# Redesigning a minibinder for ARL3

The target was ADP-ribosylation factor-like protein 3 (ARL3).

Target sequence: MGLLTLLRKLKKSEKEFRILVLGLDNAGKTTALKKLADEDITHTMPTQGFNIKSVIHEGFKLNVWDIGGQKTIRPYWRNYFDQTDALVFVIDCSDHRRMDETGVELNQLLDEEKLAGVPLLIFANKQDLMNAMGPDEVTEVLGLTNIRDRAWHIQPCSAKTGEGLQGGMEWLVKNINKS

Starting binder: QEEDERYTPAEASILSIIYFILFYFYQILYEEAEREGDEEDARYFRREMDRNFALFVRVIRNVR

A model of the two together, with the target as the first chain:
Amino acid sequence: MGLLTLLRKLKKSEKEFRILVLGLDNAGKTTALKKLADEDITHTMPTQGFNIKSVIHEGFKLNVWDIGGQKTIRPYWRNYFDQTDALVFVIDCSDHRRMDETGVELNQLLDEEKLAGVPLLIFANKQDLMNAMGPDEVTEVLGLTNIRDRAWHIQPCSAKTGEGLQGGMEWLVKNINKS
Amino acid sequence: QEEDERYTPAEASILSIIYFILFYFYQILYEEAEREGDEEDARYFRREMDRNFALFVRVIRNVR
Repeated sequence: MGLLTLLRKLKKSEKEFRILVLGLDNAGKTTALKKLADEDITHTMPTQGFNIKSVIHEGFKLNVWDIGGQKTIRPYWRNYFDQTDALVFVIDCSDHRRMDETGVELNQLLDEEKLAGVPLLIFANKQDLMNAMGPDEVTEVLGLTNIRDRAWHIQPCSAKTGEGLQGGMEWLVKNINKS
Repeated sequence: QEEDERYTPAEASILSIIYFILFYFYQILYEEAEREGDEEDARYFRREMDRNFALFVRVIRNVR
């Protein structure tokens, strides 16, 4: 409903938005790569030993990156950060043990000059589970209130119910055309 | 009739992310249901995973 209104506004825009999606686990990434490889919609794929996937069809480009488990961001990856309009970071809030690692990954990204000022959307996923860390707790653990140089939003969501995805994307659309 | 129109690059950028994220979420749910032996949930999540992937591909192929 609100998303449809935002999409109607976008029908008048020829601007391609380049959105970087992060936080995907290894199993999900492997299945996504297999399905993408089966489709005739990719022209280039990274071959330099890091976990990225680019979907390119008739000039449109989507970058899906998984840099989780990396201790440093390699210089070659910075070439793919250029022209990024927004960051989408997906967090499994039921996985309390990985939250510190997630924070390290996020802080490394926020230090990247090529991503300076880029809006950050965080999906705090699995809120349907009783043991899931709530958005206020995630905000505290990851230190999100220390972010002062970009617009950011944490969106509680549940993949199982579909709740929250629309609200997060509405925020993203409103902020992706910032200054 | 509006359904026959191609997507603008702005629309495609947002819709492709929505369908890709849904595809990814249902993929995780499918794998969890498989590990737990919940065959009914696994079939449902598999269908939703495949549906959202097909929608993602349709968006990518129909950008103006």

Every structure and binding effect here was predicted by computer, and none was measured at the bench.

## Hydrogen bonds along the first helix

The first variant was S13L+Y24I+I60L. Binder S13 and Y24 had hydrogen-bonded to the target backbone at F17 and D25, respectively, while I60 lay against target I41, V55, H57 and F60. Once these changes were introduced, the predicted interaction weakened sharply. No reliable bound arrangement emerged, so the missing hydroxyl groups were only a possible explanation. The starting binder remained the parent sequence, the best so far and the basis for further changes.

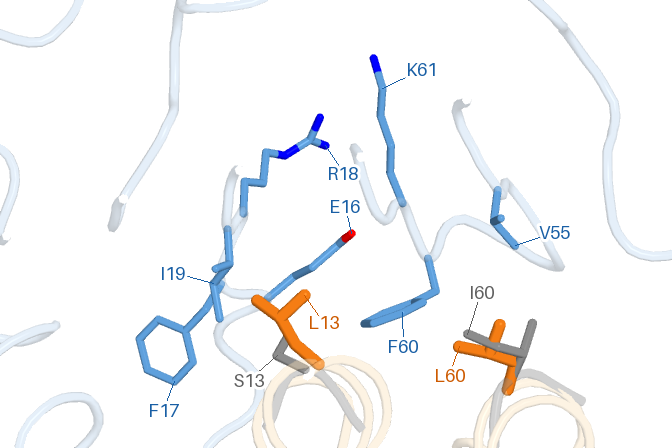
S13L and I60L laid onto the parent's pose near target F17, V55 and F60, with old side chains gray, new ones orange and target residues blue. Here and below, any dashes link polar atoms that lie close in one sampled model; some don't hold up in repeat predictions, and the text doesn't count them.

Next came T8Q+I28H+E32Q. Binder T8 had hydrogen-bonded to the backbone of target L10 and S13, I28 had grazed target D25, and E32 had formed a salt bridge with target K126. The interface was predicted to be worse than the parent's. This binder could not be placed with confidence either, and no single change could be blamed.

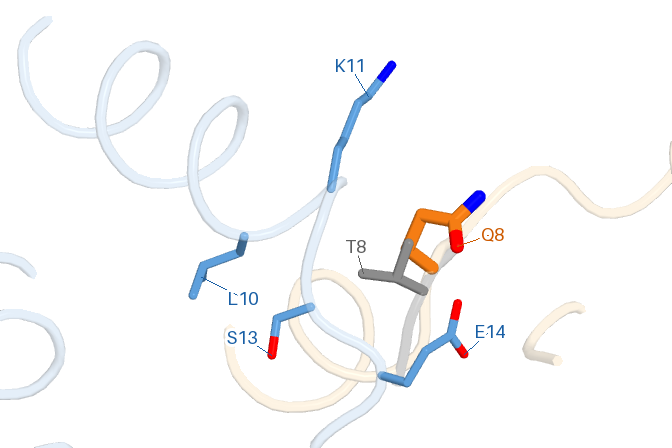
T8Q laid onto the parent's pose beside target L10, K11 and S13.

In S13V+F23V+E31Y, the binder gave up the serine bonded to target F17, a ring resting on target A32 and K35, and a glutamate hydrogen-bonded to target T31. The computed binding call was a loss, again without a dependable structure. Two weakened variants now lacked S13, hinting that its small, polar side chain suited the target backbone, though neither tested it alone.

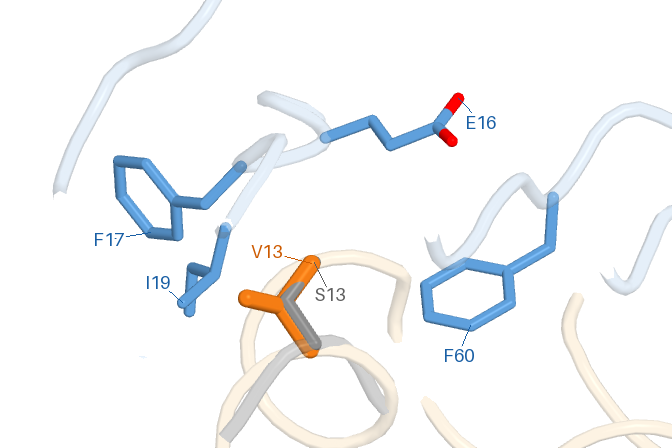
S13V laid onto the parent's pose near target F17, I19 and F60.

## The hydrophobic center and its charged flanks

Then came a single change, I18Y, at a first-helix position that had touched only target M169. Relative to the parent sequence, it greatly strengthened the predicted association. The tyrosine kept that contact and also reached target L3, L165 and Q166. Elsewhere, binder Y7 gained contact with target L4, and binder T8 lost its hydrogen bonds. The larger ring probably covered a mostly nonpolar patch that isoleucine could not span. This variant became the parent sequence.

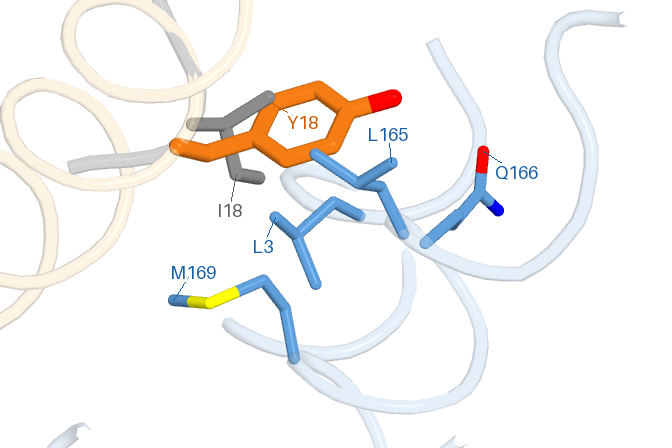
I18Y among target L3, L165, Q166 and M169.

On the second helix, V57K replaced a valine lying against target E39. With the lysine in place, the predicted interaction persisted essentially unaltered, and the change was not kept. K57 formed a salt bridge with E39, but binder R61 lost its hydrogen bond to that residue's backbone, and binder Y24 lost one to target D25. The gain and losses may have cancelled.

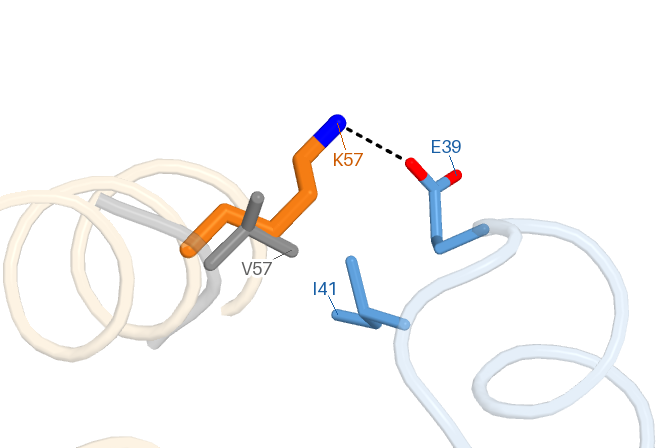
V57K beside target E39 and I41.

That change returned in I17V+I28D+V57K. Binder I17 had nestled against target I19, V21 and M169, with I28 skimming target D25 and V57 touching target E39. The predicted interface was better than the parent's, and all three changes were carried forward. V17 kept the same partners, K57 paired with target E39, and D28 formed a salt bridge with target K126 despite the nearby negative charge of target D25. Since V57K alone had done little, the benefit plausibly involved one or both of the other changes.

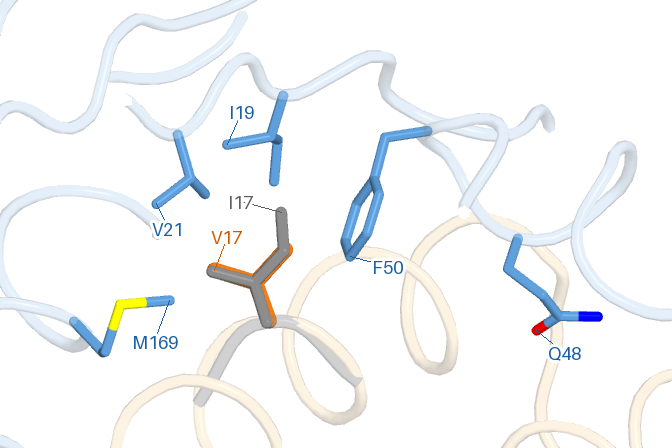
I17V near target I19, V21 and M169.

What about A12I+Y18D+F20M? Binder A12 had no consistent partner, Y18 covered the patch around target M169, and F20 touched target A32 and L36. The predicted binding call was a heavy loss. There was no trustworthy structure to inspect, but placing a short, charged aspartate against a nonpolar patch was a plausible cause, because burying a charge strips away its water.

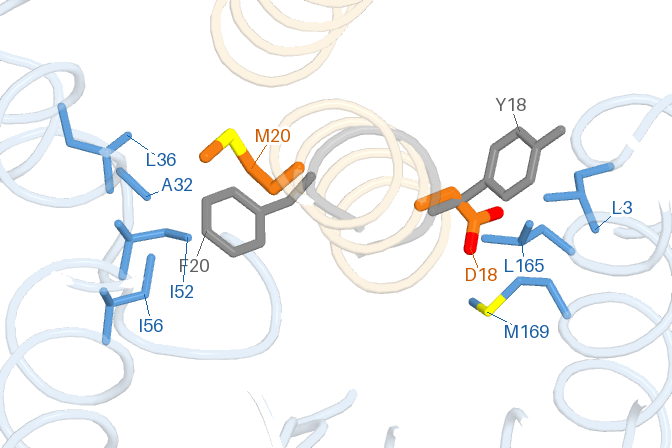
Y18D and F20M laid onto the parent's pose near target L3, A32, L36 and M169.

I14Y+F25V+I60H altered three hydrophobic binder residues. I14 had touched target L7, F17 and V173; F25, target V90, N125, A159 and L165; and I60, target I41 and M45. Compared with the parent sequence, the modelled association was far weaker. Y14 reached more target residues, but V25 retained only A159 and H60 only M45. The tyrosine may have crowded its pocket, or the valine may have left a cavity.

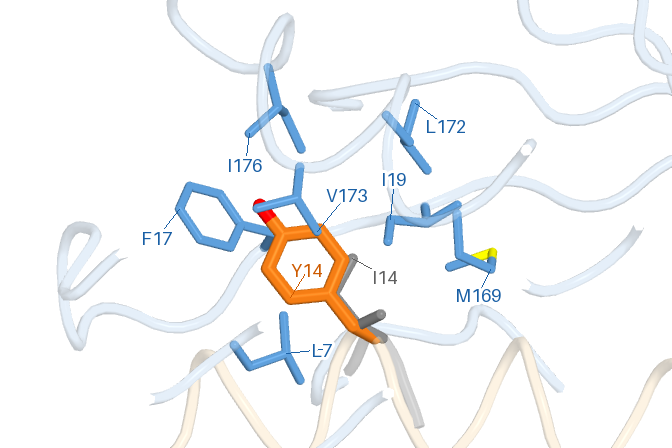
I14Y among target L7, F17, I19, M169, V173 and I176.

L22M+I60L exchanged a leucine touching target L165 and the isoleucine touching target I41 and M45. After both changes, the predicted interaction stayed about the same, and the parent sequence stood. M22 still met L165, while L60 kept only M45. Both positions apparently accepted another nonpolar side chain of similar size.

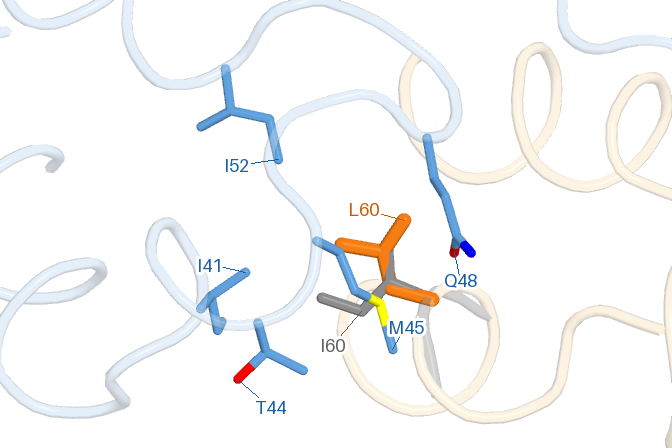
I60L near target I41, T44 and M45.

In E11I+V17N+L22Y, the original glutamate had lain along target L4, L7 and R8, forming a salt bridge with the arginine. Binder V17 had touched target I19, V21 and M169, and L22 had touched target L165. The computed interface was far worse than the parent's. The binder shifted: I11 only brushed target L7, and N17 met target I19 and I52, although Y22 gained a hydrogen bond to the backbone of target G162. Losing a charge pair and putting an amide among hydrophobic residues could both have contributed.

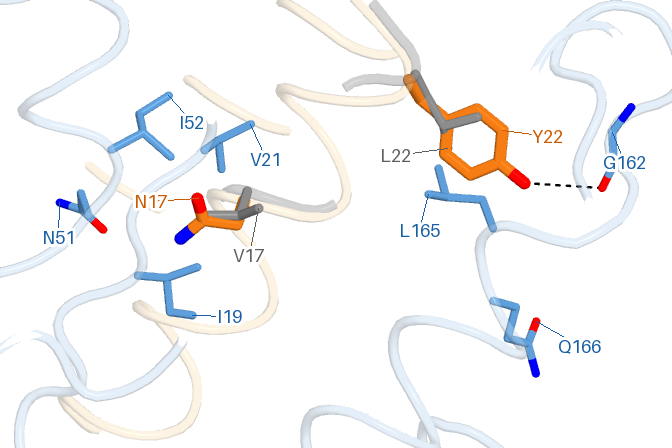
V17N and L22Y near target I19, I52, G162 and L165.

F25L+F53W changed two binder phenylalanines, the first touching target V90, N125, A159 and L165, the second target K35, L36, E39 and I41. The predicted binding call was a gain, and this variant became the parent sequence. L25 kept only A159 and L165, and W53 kept all four neighbors. Binder Y24 traded a hydrogen bond with target D25 for one to the backbone of target K29, while binder D28 lost its salt bridge. The broader tryptophan may have fitted more snugly, or leucine may have let the helix settle, but the two were not tested separately.

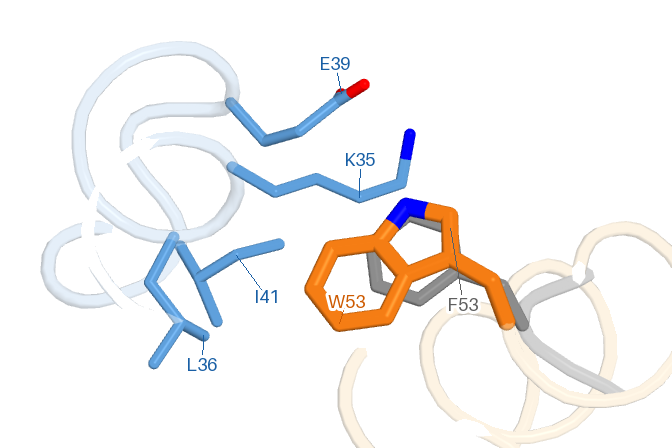
F53W against target K35, L36, E39 and I41.

## Around the target's L24 to A32 stretch

Y24H replaced the binder tyrosine that touched target L24, G28, K29 and A32 and bonded to the K29 backbone. Relative to the parent sequence, it did not appreciably alter the predicted association and was set aside. The histidine touched target L24 and hydrogen-bonded to the backbone of target D25, so one polar contact perhaps stood in for another.

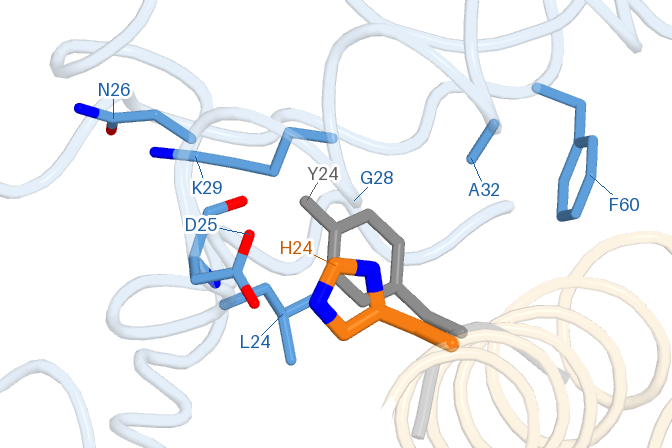
Y24H near target L24, D25, G28 and K29.

For E2D+F20Y+Q27T, binder E2 had no regular partner, F20 now touched target I56, and Q27 touched target T31 while hydrogen-bonding to the backbone of target G28. Once these changes were made, the predicted interaction held roughly steady, leaving the parent sequence in place. D2 stayed free, Y20 met target L24, L36 and V64, and T27 kept T31 without the hydrogen bond. Added packing may have offset that loss.

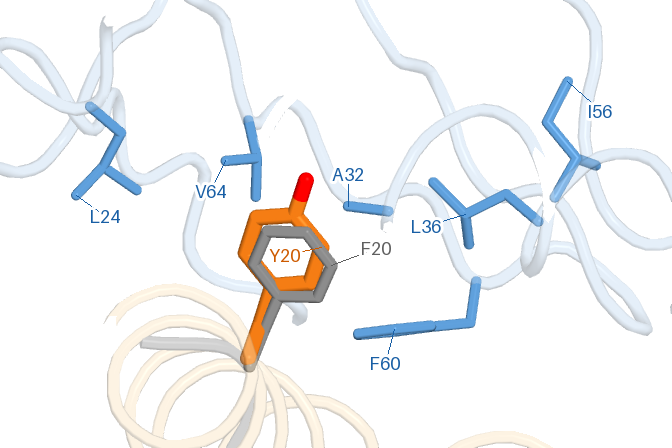
F20Y among target L24, L36, I56 and V64.

A10G+F20Y+Q27T combined two of those changes with replacement of an alanine that touched target F17. The modelled interface was about equal to that of the parent, which was retained. G10 made backbone hydrogen bonds with target S13 and K15, Y20 touched target L24, and T27 touched target G28 and T31. Glycine possibly made up for its missing methyl group by letting the backbones approach.

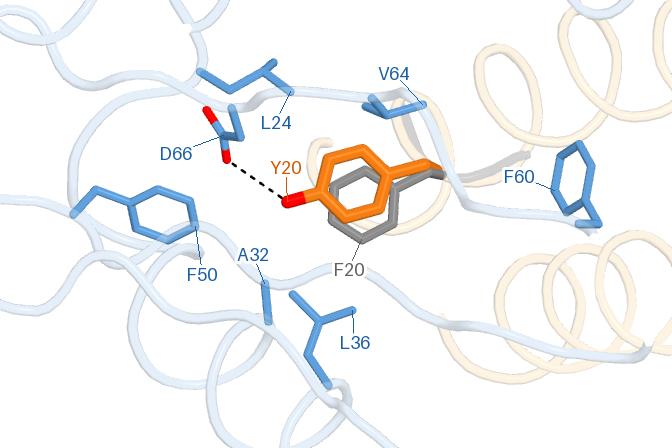
F20Y near target L24, A32 and L36.

## The terminal loops and the middle of the first helix

E5K+R6Q+Y18T spanned a loop and a helix. Binder E5 had formed a salt bridge with target R8, the backbone of R6 had bonded to the same arginine, and Y18 had covered target L3, L165, Q166 and M169. The computed binding call was a large loss. The binder moved, and none of the new residues held a lasting contact. Threonine was probably too small to replace the ring, although a lysine near target R8 could also have been repelled.

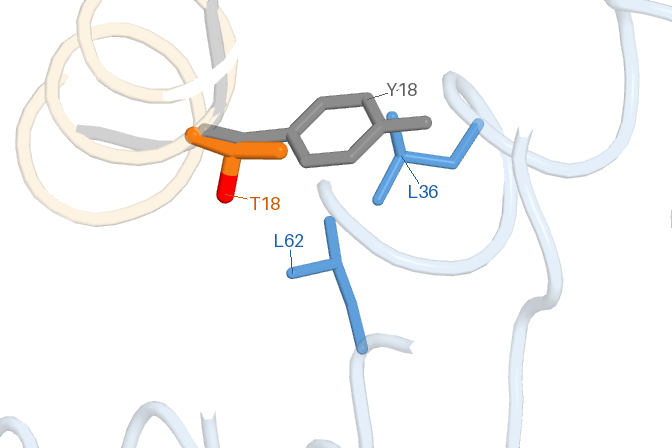
Y18T, with the old binder laid onto the new pose and target L36 and L62 drawn.

Y24M+Q27T replaced the two binder side chains that hydrogen-bonded to the target backbone at K29 and G28. Against the parent sequence, the predicted association hardly differed, and the pair was not adopted. Both bonds disappeared, but M24 still touched target L24, G28, K29 and A32, and T27 rested on target G28 and T31. Filling this space seemed to matter more than those bonds.

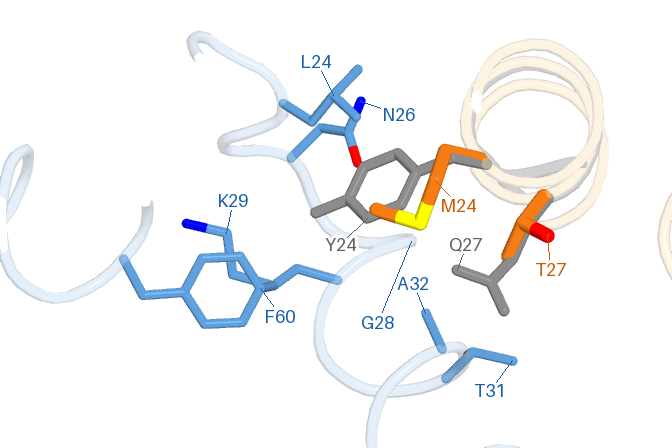
Y24M and Q27T near target L24, G28, K29, T31 and A32.

L22Q+R64E changed a leucine on target L165 and the binder's terminal arginine, which sat near the like charge of target R8. With both introduced, the predicted interaction remained much the same. Q22 still touched L165, and E64 formed a salt bridge with target K12. Binder E11 and L15 lost contact with target L4, however, which may have offset the better charge pairing. Neither change was kept.

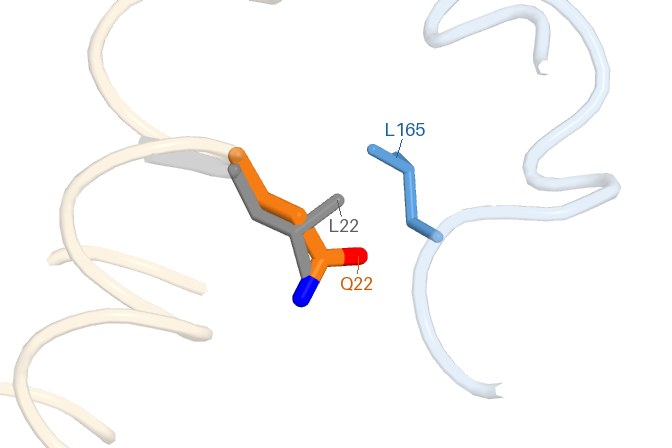
L22Q beside target L165.

## The interface as a whole

The best design was the one reached with F25L+F53W. It carried I17V+I18Y+F25L+I28D+F53W+V57K, had a confidently modelled interface, and was predicted to bind far better than the starting binder.

Final binder: QEEDERYTPAEASILSVYYFILFYLYQDLYEEAEREGDEEDARYFRREMDRNWALFKRVIRNVR

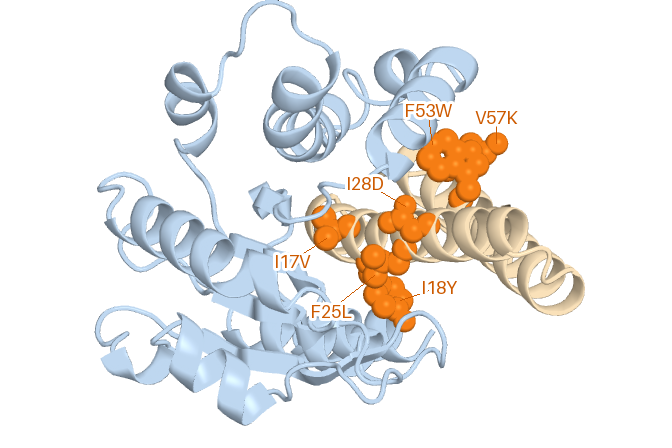
The final complex, with the target pale blue, the binder pale orange and side chains that differ from the start as orange spheres.

So what did this target want? The predictions favored a hydrophobic face on the binder's first helix, above all tyrosine at 18 across target L3, L165, Q166 and M169, the only change that helped when made alone. Around it, they favored isoleucine at 14, a branched nonpolar residue at 17, and leucine at 25 together with tryptophan at 53 on the second helix. The best design also retained S13 against the target backbone and glutamates at 5 and 11 facing target R8.

Binder positions 20, 22, 24 and 27 tolerated some variety, and new salt bridges from 57 or 64 brought no clear predicted benefit. The predictions argued against aspartate or threonine at 18, asparagine at 17, nonpolar replacements at 13, loss of the glutamates facing target R8, and extra bulk at 14 alongside valine at 25. Each of those warnings came from several changes made together, so each remained an inference.